Scientist: The target is a gamma-glutamylcyclotransferase AIG2-like domain-containing protein from Sphingomonadaceae.

Target sequence: MTSDRDLLFVYGSLRPAFDGDMARWLAAAARHLGSAWASGRLYRLAGYPGFVPEGEGRVAGDLFSLPDPVPLLAVLDAFEECSEAFPEPREYRRERLVVEGPQGPVRAWAYVYARPVDALALIPDGDFLG

Starting minibinder: MKKKKKKKKILNRFILKLRKLLKKLDALDESDNEDETDEFFDEFFDILFDYYSFQAENGIDDPEFNRLFLKVFRKLKKKRRR

A model of the two together, with the target as the first chain:
């Protein structure tokens, strides 16, 4: 954990293969490092996923290096509606996790789902993009 | 402290950029789709990135900027669904 950069793990609409507007913006603003995996469970919401870093399971995603982490994370917090400008309760919060990256375990930021999941459908293979 | 007038001028430029973007979004045809808003989406997040870079270097937190970005953000979300 001695990198001079912050890392970001993404598992949903920010993944490059999702190819949405924010995914393209992030891919231009940061450096894609490759596939990554996090321990936990992935739940299906209304067209987007929620990751909970607890329980059995493996969640597929991508790892980014953030060359300008302070402004980049501020933009991402606004996109995920969890910055200070948004009212509580928030759907996501940003946490650091250990994820399995292309060169082994690393600590990375991730947006974890912050609401109850008991009524949500599990994504059993942990891969939102299939 | 010789830079405080310059910092306020730069902050006002960010606010002006958001106001202009909001006017462009208000003028769009509601019957059209996401393709017309793609360039505005990139413009919006570039403005946010530049503002947050400026904020980090200068310790500024401007409530008017926050209010305007929320207005633009909400309009972009609605228009993208069409």
């Amino acid at each position: 954990m001695t990198s001079d950069r912050d890392l970001l793990f993404v598992y949903g609409s920010l993944r490059p293969a999702f190819d949405g507007d924010m995914a393209r913006w992030l891919a231009a603003a940061a450096r894609h490092l490759g596939s990554a995996w996090a321990s936990g469970r992935l739940y299906r919401l209304a067209g987007y996923p929620g990751f909970v870093p607890e329980g059995e399971g493996r969640v597929a995603g991508d790892l980014f290096s953030l060359p300008d982490p302070v402004p980049l994370l501020a933009v991402l917090d606004a996109f995920e509606e969890c910055s200070e400008a948004f009212p509580e309760p928030r759907e996501y919060r940003r946490e650091r996790l250990v994820v399995e990256g292309p060169q082994g375990p690393v600590r990375a930021w991730a947006y974890v789902y912050a609401r109850p999941v008991d009524a949500l459908a599990l994504i059993p293979d942990g891969d939102f993009l299939g | 402290m010789k830079k405080k007038k310059k910092k306020k001028k730069i902050l006002n430029r960010f606010i002006l950029k958001l106001r202009k973007l909001l006017k462009k979004l208000d003028a769009l045809d509601e019957s059209d789709n996401e393709d017309e808003t793609d360039e505005f989406f990139d413009e919006f997040f570039d403005i946010l990135f530049d503002y947050y870079s400026f904020q980090a270097e200068n310790g500024i937190d401007d409530p008017e900027f926050n209010r305007l970005f929320l207005k633009v953000f909400r309009k972009l979300k609605k228009k993208r669904r069409r």

All structures and binding changes here are computed, and none is confirmed by measurement.

True or false: D42Q+R81K would cost the binder some of its binding.

Colleague: False; it gains predicted binding. Binder D42 only grazes target W25, whereas Q42 rests against that ring and hydrogen-bonds to the backbone of target D21. Binder F49 also reaches target V75. Position 81 has no lasting contact either way, so replacing an acid near D21 is the likelier cause, though neither mutation is tested alone. Both carry forward in the best design so far.

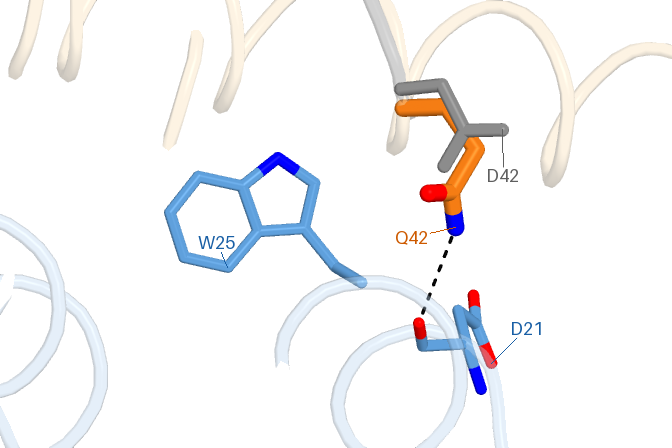
D42Q with target D21 and W25, showing the old side chain in gray, the new one in orange and target residues in blue. Only one of the repeated predictions is pictured each time, with dashes for its possible hydrogen bonds; the description keeps to bonds found in a majority of the models.

Scientist: Is the interaction likely to be reinforced by Y52M?

Colleague: No, it is predicted to be undermined. The binder's tyrosine lies across target P71, A74 and V75. Methionine loses V75, although binder L48 picks it up. A broad ring probably covers this nonpolar stretch of helix better than a flexible chain, and Y52 stays.

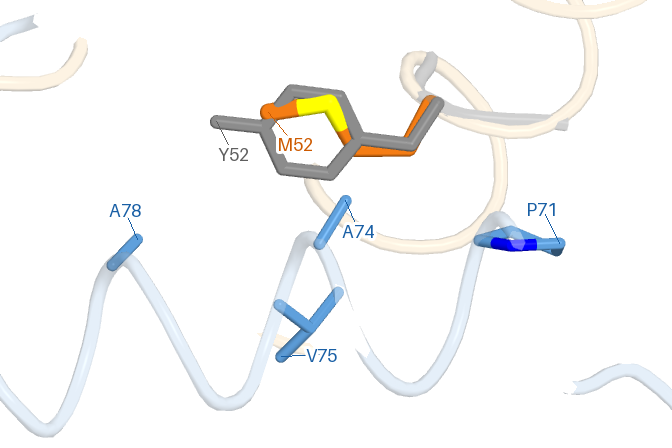
Y52M with target P71, A74, V75 and A78.

Scientist: What does Y52I+R80L do to affinity?

Colleague: It sharply reduces predicted affinity. The mutant gives up both the ring covering target P71, A74 and V75 and the arginine's salt bridge to target D21. It cannot be placed reliably on the target, so its new contacts are unknown and the blame cannot be divided. Neither mutation is kept.

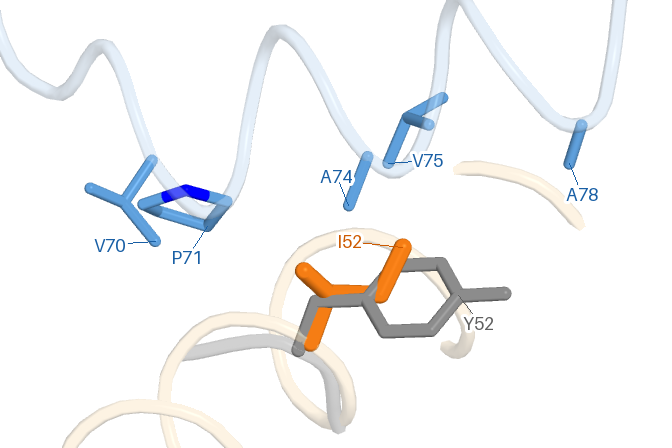
Y52I, laid onto the earlier design's pose, with target V70, P71, A74, V75 and A78.

Scientist: What does D46S+L48M do to binding?

Colleague: It greatly weakens modelled binding, so the pair is dropped. Serine loses the aspartate's hydrogen bond to target W25. Methionine meets target V75 more fully than leucine does, but binder F49 loses V75 and binder F45 loses target F79. The missing bond, the disturbed packing or both could be responsible.

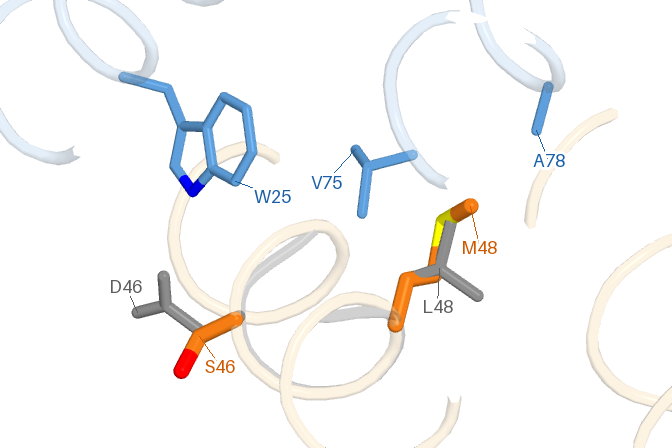
D46S+L48M with target W25, V75 and A78.

Scientist: What's Q42A+A56I likely to do?

Colleague: It is expected to diminish binding a great deal. Isoleucine adds contact with target V70 and P71, but alanine cannot bond to the target's D21 backbone and hardly reaches W25. Binder F49 also slips off target V75. That fits a useful role for glutamine, though isoleucine may do harm too. Both mutations are discarded.

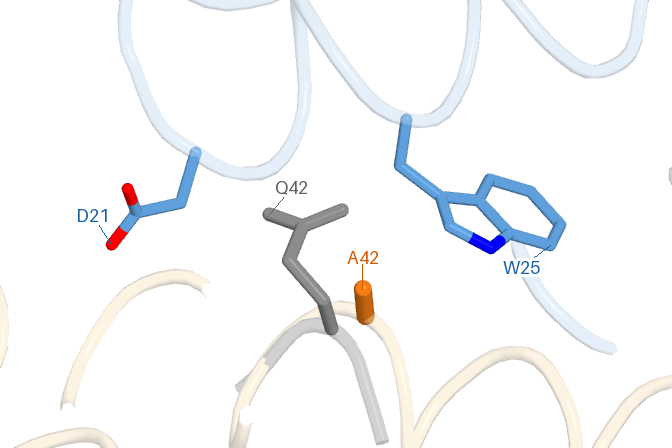
Q42A with target D21 and W25.

Scientist: Is F49Y likely to hurt the interaction?

Colleague: No, the predicted interaction stays about the same. The ring still sits among target W25, P71, L72 and V75, and its contact with target D68 becomes a hydrogen bond. That bond may only repay the cost of taking the hydroxyl out of water. The binder keeps F49.

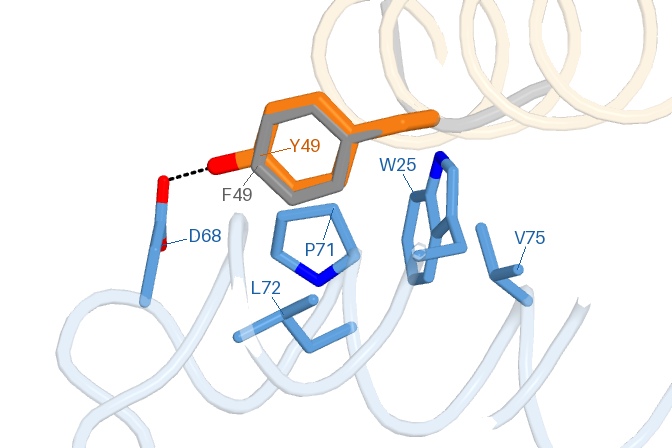
F49Y with target W25, D68, P71, L72 and V75.

Scientist: True or false: F45A would cost the binder some binding.

Colleague: False; computed binding improves. Phenylalanine touches target M22, W25, V75 and F79, while alanine keeps only W25 and F79, and binder F49 loses V75. However, binder F44 and L48 now settle against target F79. The bulky ring may have been holding its neighbours away from the target. This mutant becomes the best design so far.

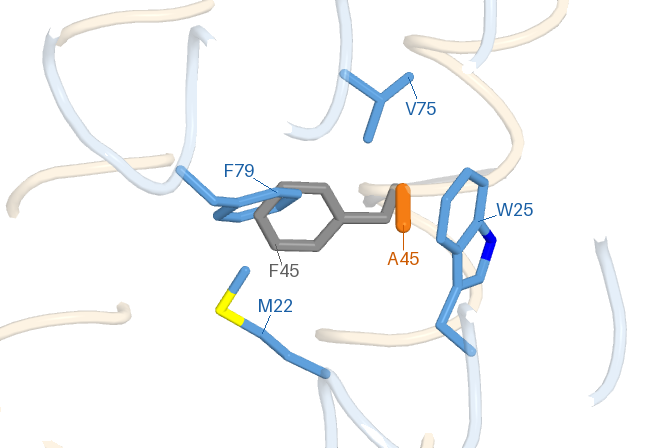
F45A with target M22, W25, V75 and F79.

Scientist: Is D38S+S53A likely to reinforce the interaction?

Colleague: No, the prediction leaves it much as it is. Binder D38 sits near the like charge of target D21 but forms a salt bridge with target R24. Serine trades both for a hydrogen bond to D21, plausibly an even exchange. Binder position 53 touches target P71 as either residue, and binder A45 loses target F79. Neither mutation carries forward.

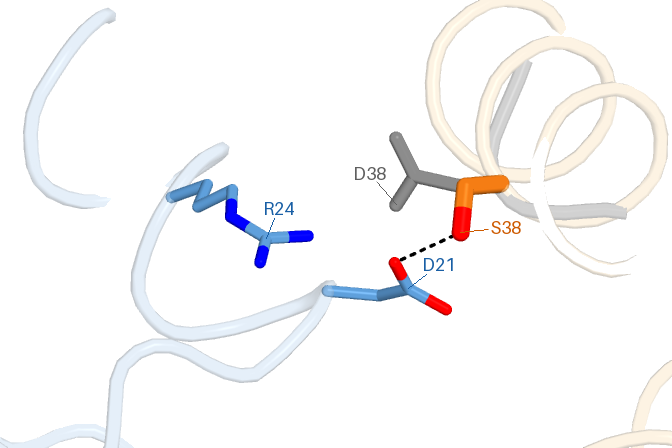
D38S with target D21 and R24.

Scientist: What does F41H do to affinity for the target?

Colleague: It reduces predicted affinity. Phenylalanine lies against target D21, M22 and F79, whereas histidine hydrogen-bonds to D21 and leaves the nonpolar pair. Elsewhere, binder F73 loses F79 and binder R80 loses its salt bridge. New contacts from binder D38 to D21 and binder A45 to M22 apparently do not compensate. The site seems to prefer a nonpolar ring, and F41 stays.

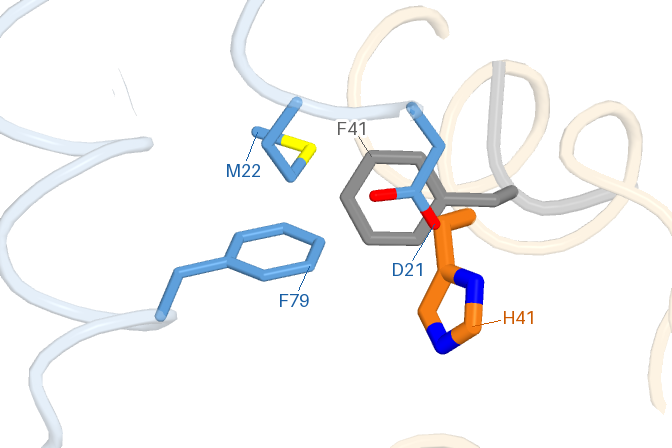
F41H with target D21, M22 and F79.

Scientist: What does S53A+L70Y do to binding?

Colleague: Nothing notable; modelled binding holds steady. Alanine preserves the contact with target P71. Tyrosine keeps leucine's contact with target F86 and also reaches target A85, bonding to its backbone, while binder A45 loses target F79. With no net gain, the pair is set aside.

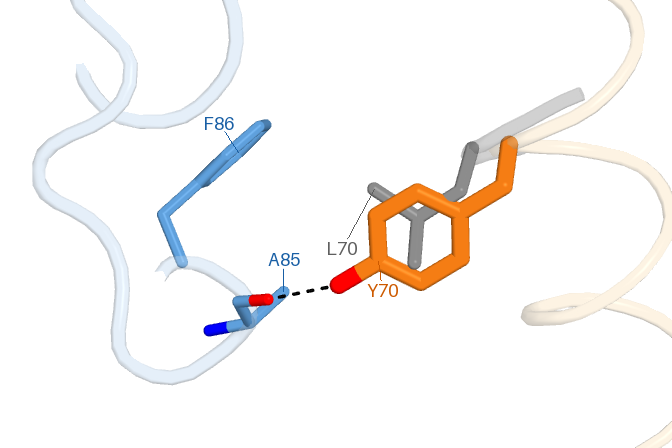
L70Y with target A85 and F86.

Scientist: What's L70Y likely to do alone?

Colleague: Likely nothing, according to the prediction, and it is not kept. Here tyrosine only brushes target F86, without the backbone bond, and binder A45 again loses target F79. The ring's differing placement suggests that this bond is not a dependable anchor.

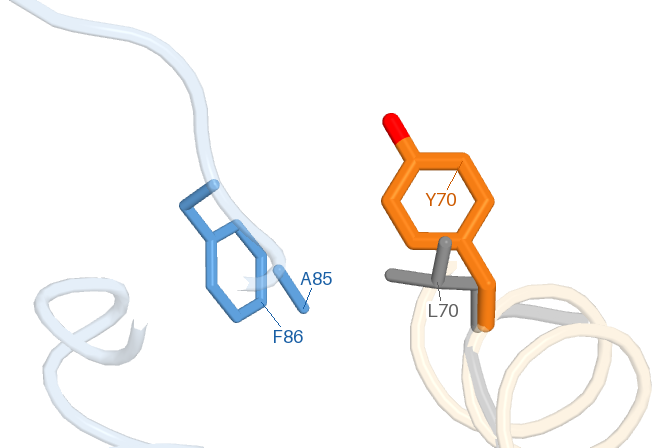
L70Y with target A85 and F86.

Scientist: Would L70Y+R80S hurt the interaction?

Colleague: Yes, it is predicted to hurt. Tyrosine touches target A85 and F86 and bonds to the A85 backbone, but serine loses the arginine's packing and salt bridge with target D21. Since L70Y alone is neutral, R80S is the probable cause. The binder keeps L70 and R80.

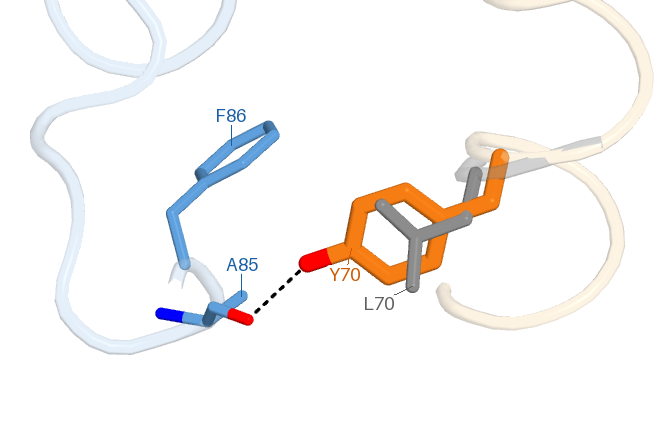
L70Y with target A85 and F86.

Scientist: True or false: S53G would cost some binding.

Colleague: False; predicted binding is retained. Glycine all but gives up serine's contact with target P71. Alanine is also tolerated here in paired mutants, so this contact probably contributes little. S53 remains.

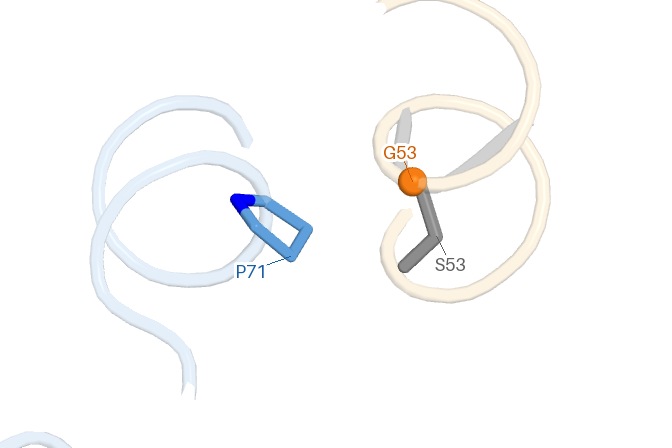
S53G with target P71.

Scientist: Is the interaction likely to be reinforced by Q42L?

Colleague: No, it is expected to weaken. Leucine rests against target D21 and W25, and binder F49 regains target V75, but the hydrogen bond to the D21 backbone disappears. Aspartate, alanine and leucine all lack glutamine's side-chain donor, which suggests that the bond matters more than extra packing. Q42 stays.

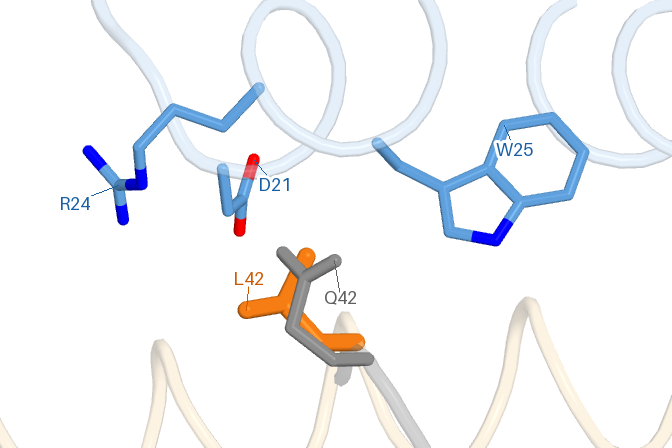
Q42L with target D21, R24 and W25.

Scientist: How does F44S+L70V affect affinity?

Colleague: Computed affinity falls steeply, and the mutant is dropped. Serine loses the ring's contact with target F79, binder L48 leaves F79 too, and binder F73 loses target F86. Valine keeps F86 and adds target A85, while binder F49 regains target V75. Uncovering F79 is a plausible cause, but neither mutation is isolated.

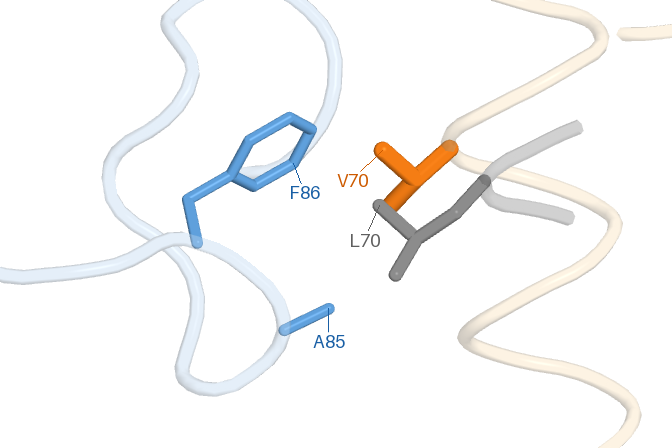
L70V with target A85 and F86.

Scientist: What does D38S do to binding by itself?

Colleague: Predicted binding holds steady. Serine again hydrogen-bonds to target D21, and binder A45 loses target F79. Relief from the repulsion with D21 seems to be offset by losing the salt bridge to target R24, so D38 stays.

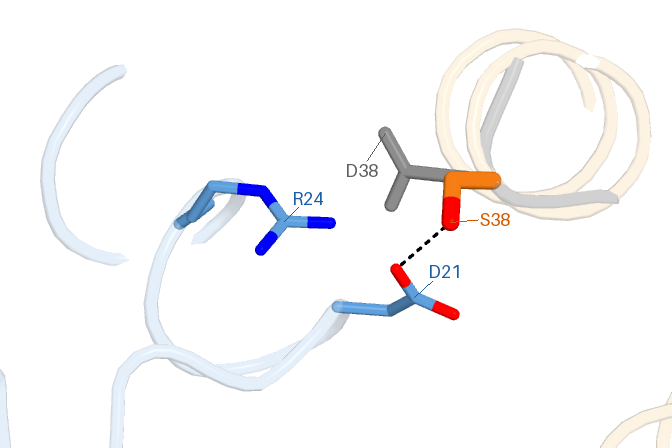
D38S with target D21 and R24.

Scientist: What's A45E likely to do to binding?

Colleague: It is predicted to diminish it severely and is rejected. No trustworthy bound arrangement emerges, so glutamate's contacts are unknown. Alanine sits against target W25 and F79, where a larger, charged side chain would probably be buried without a partner.

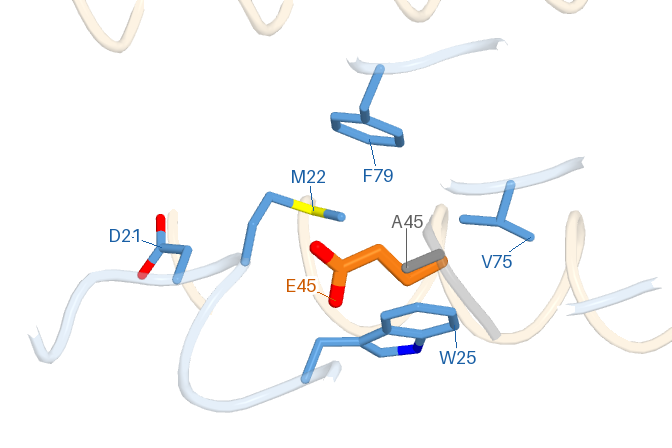
A45E with target D21, M22, W25, V75 and F79.

Scientist: Is Y52F+L70Y likely to hurt the interaction?

Colleague: Yes, the modelled interaction weakens, and neither mutation is kept. Phenylalanine still covers target P71, A74 and V75. Binder Y70 bonds to the backbones of target A85 and F86, and binder A45 loses target F79. The neutrality of L70Y alone points to the missing hydroxyl at position 52, but the contacts do not explain why it would matter.

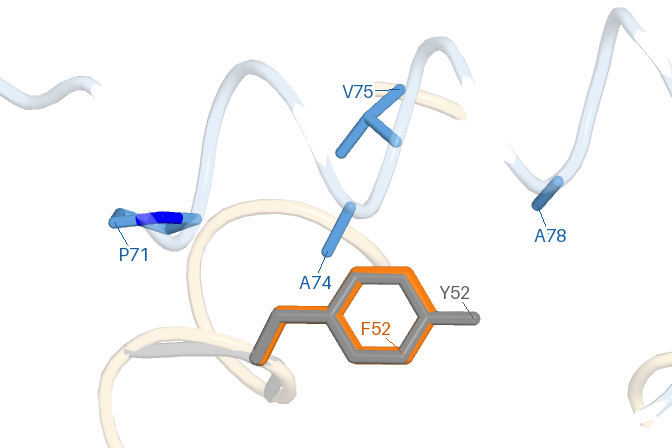
Y52F with target P71, A74, V75 and A78.

Scientist: True or false: D46N would cost the binder some binding.

Colleague: False; binding is expected to be retained. Asparagine preserves the hydrogen bond to target W25 that serine loses, suggesting that reach and an accepting oxygen matter more than charge. With nothing gained, D46 stays.

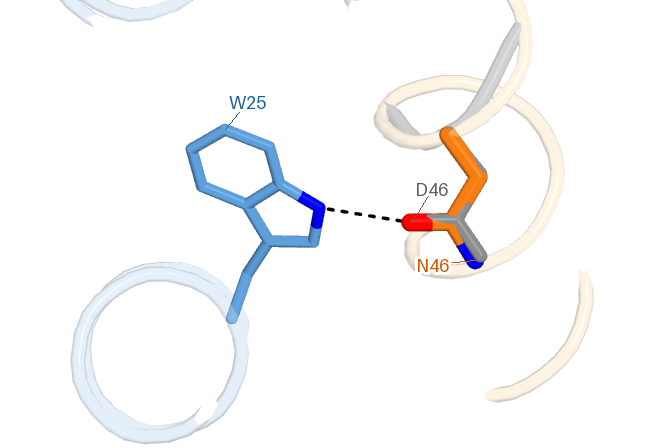
D46N with target W25.

Scientist: Which design is best overall?

Colleague: The one carrying D42Q+F45A+R81K. It is predicted to bind far better than the starting design, and its interface is modelled with confidence.

Final sequence: MKKKKKKKKILNRFILKLRKLLKKLDALDESDNEDETDEFFQEFADILFDYYSFQAENGIDDPEFNRLFLKVFRKLKKKRKR

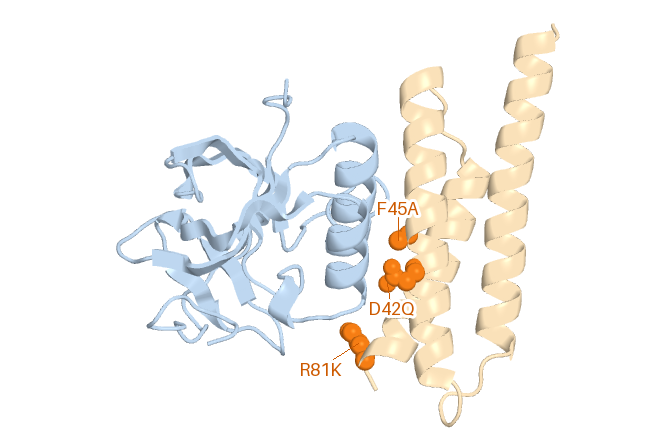
The final complex, with the target in pale blue, the binder in pale orange and the side chains changed by D42Q+F45A+R81K as orange spheres.

Scientist: What does this target want from a binder?

Colleague: The predictions favor a largely nonpolar face on the binder's second helix. Binder F41, F44 and L48 gather around target F79, with a small alanine at 45 apparently making room. An aromatic ring at 49 meets target W25, P71 and L72, and tyrosine at 52 covers target P71, A74 and V75. From the third helix, F69 and F73 reach target F86 and K77 pairs with target E81, though no mutant tests those positions.

The favored polar partners are glutamine at 42 for the backbone of target D21, arginine at 80 for its charge, and aspartate or asparagine at 46 for target W25. Serine at 38, alanine or glycine at 53 and tyrosine at 70 are tolerated without benefit. The predictions argue against bulk or a negative charge at 45, polar replacements at 41 and probably 44, replacing Y52, and trading the bonds to target D21 for more nonpolar contact.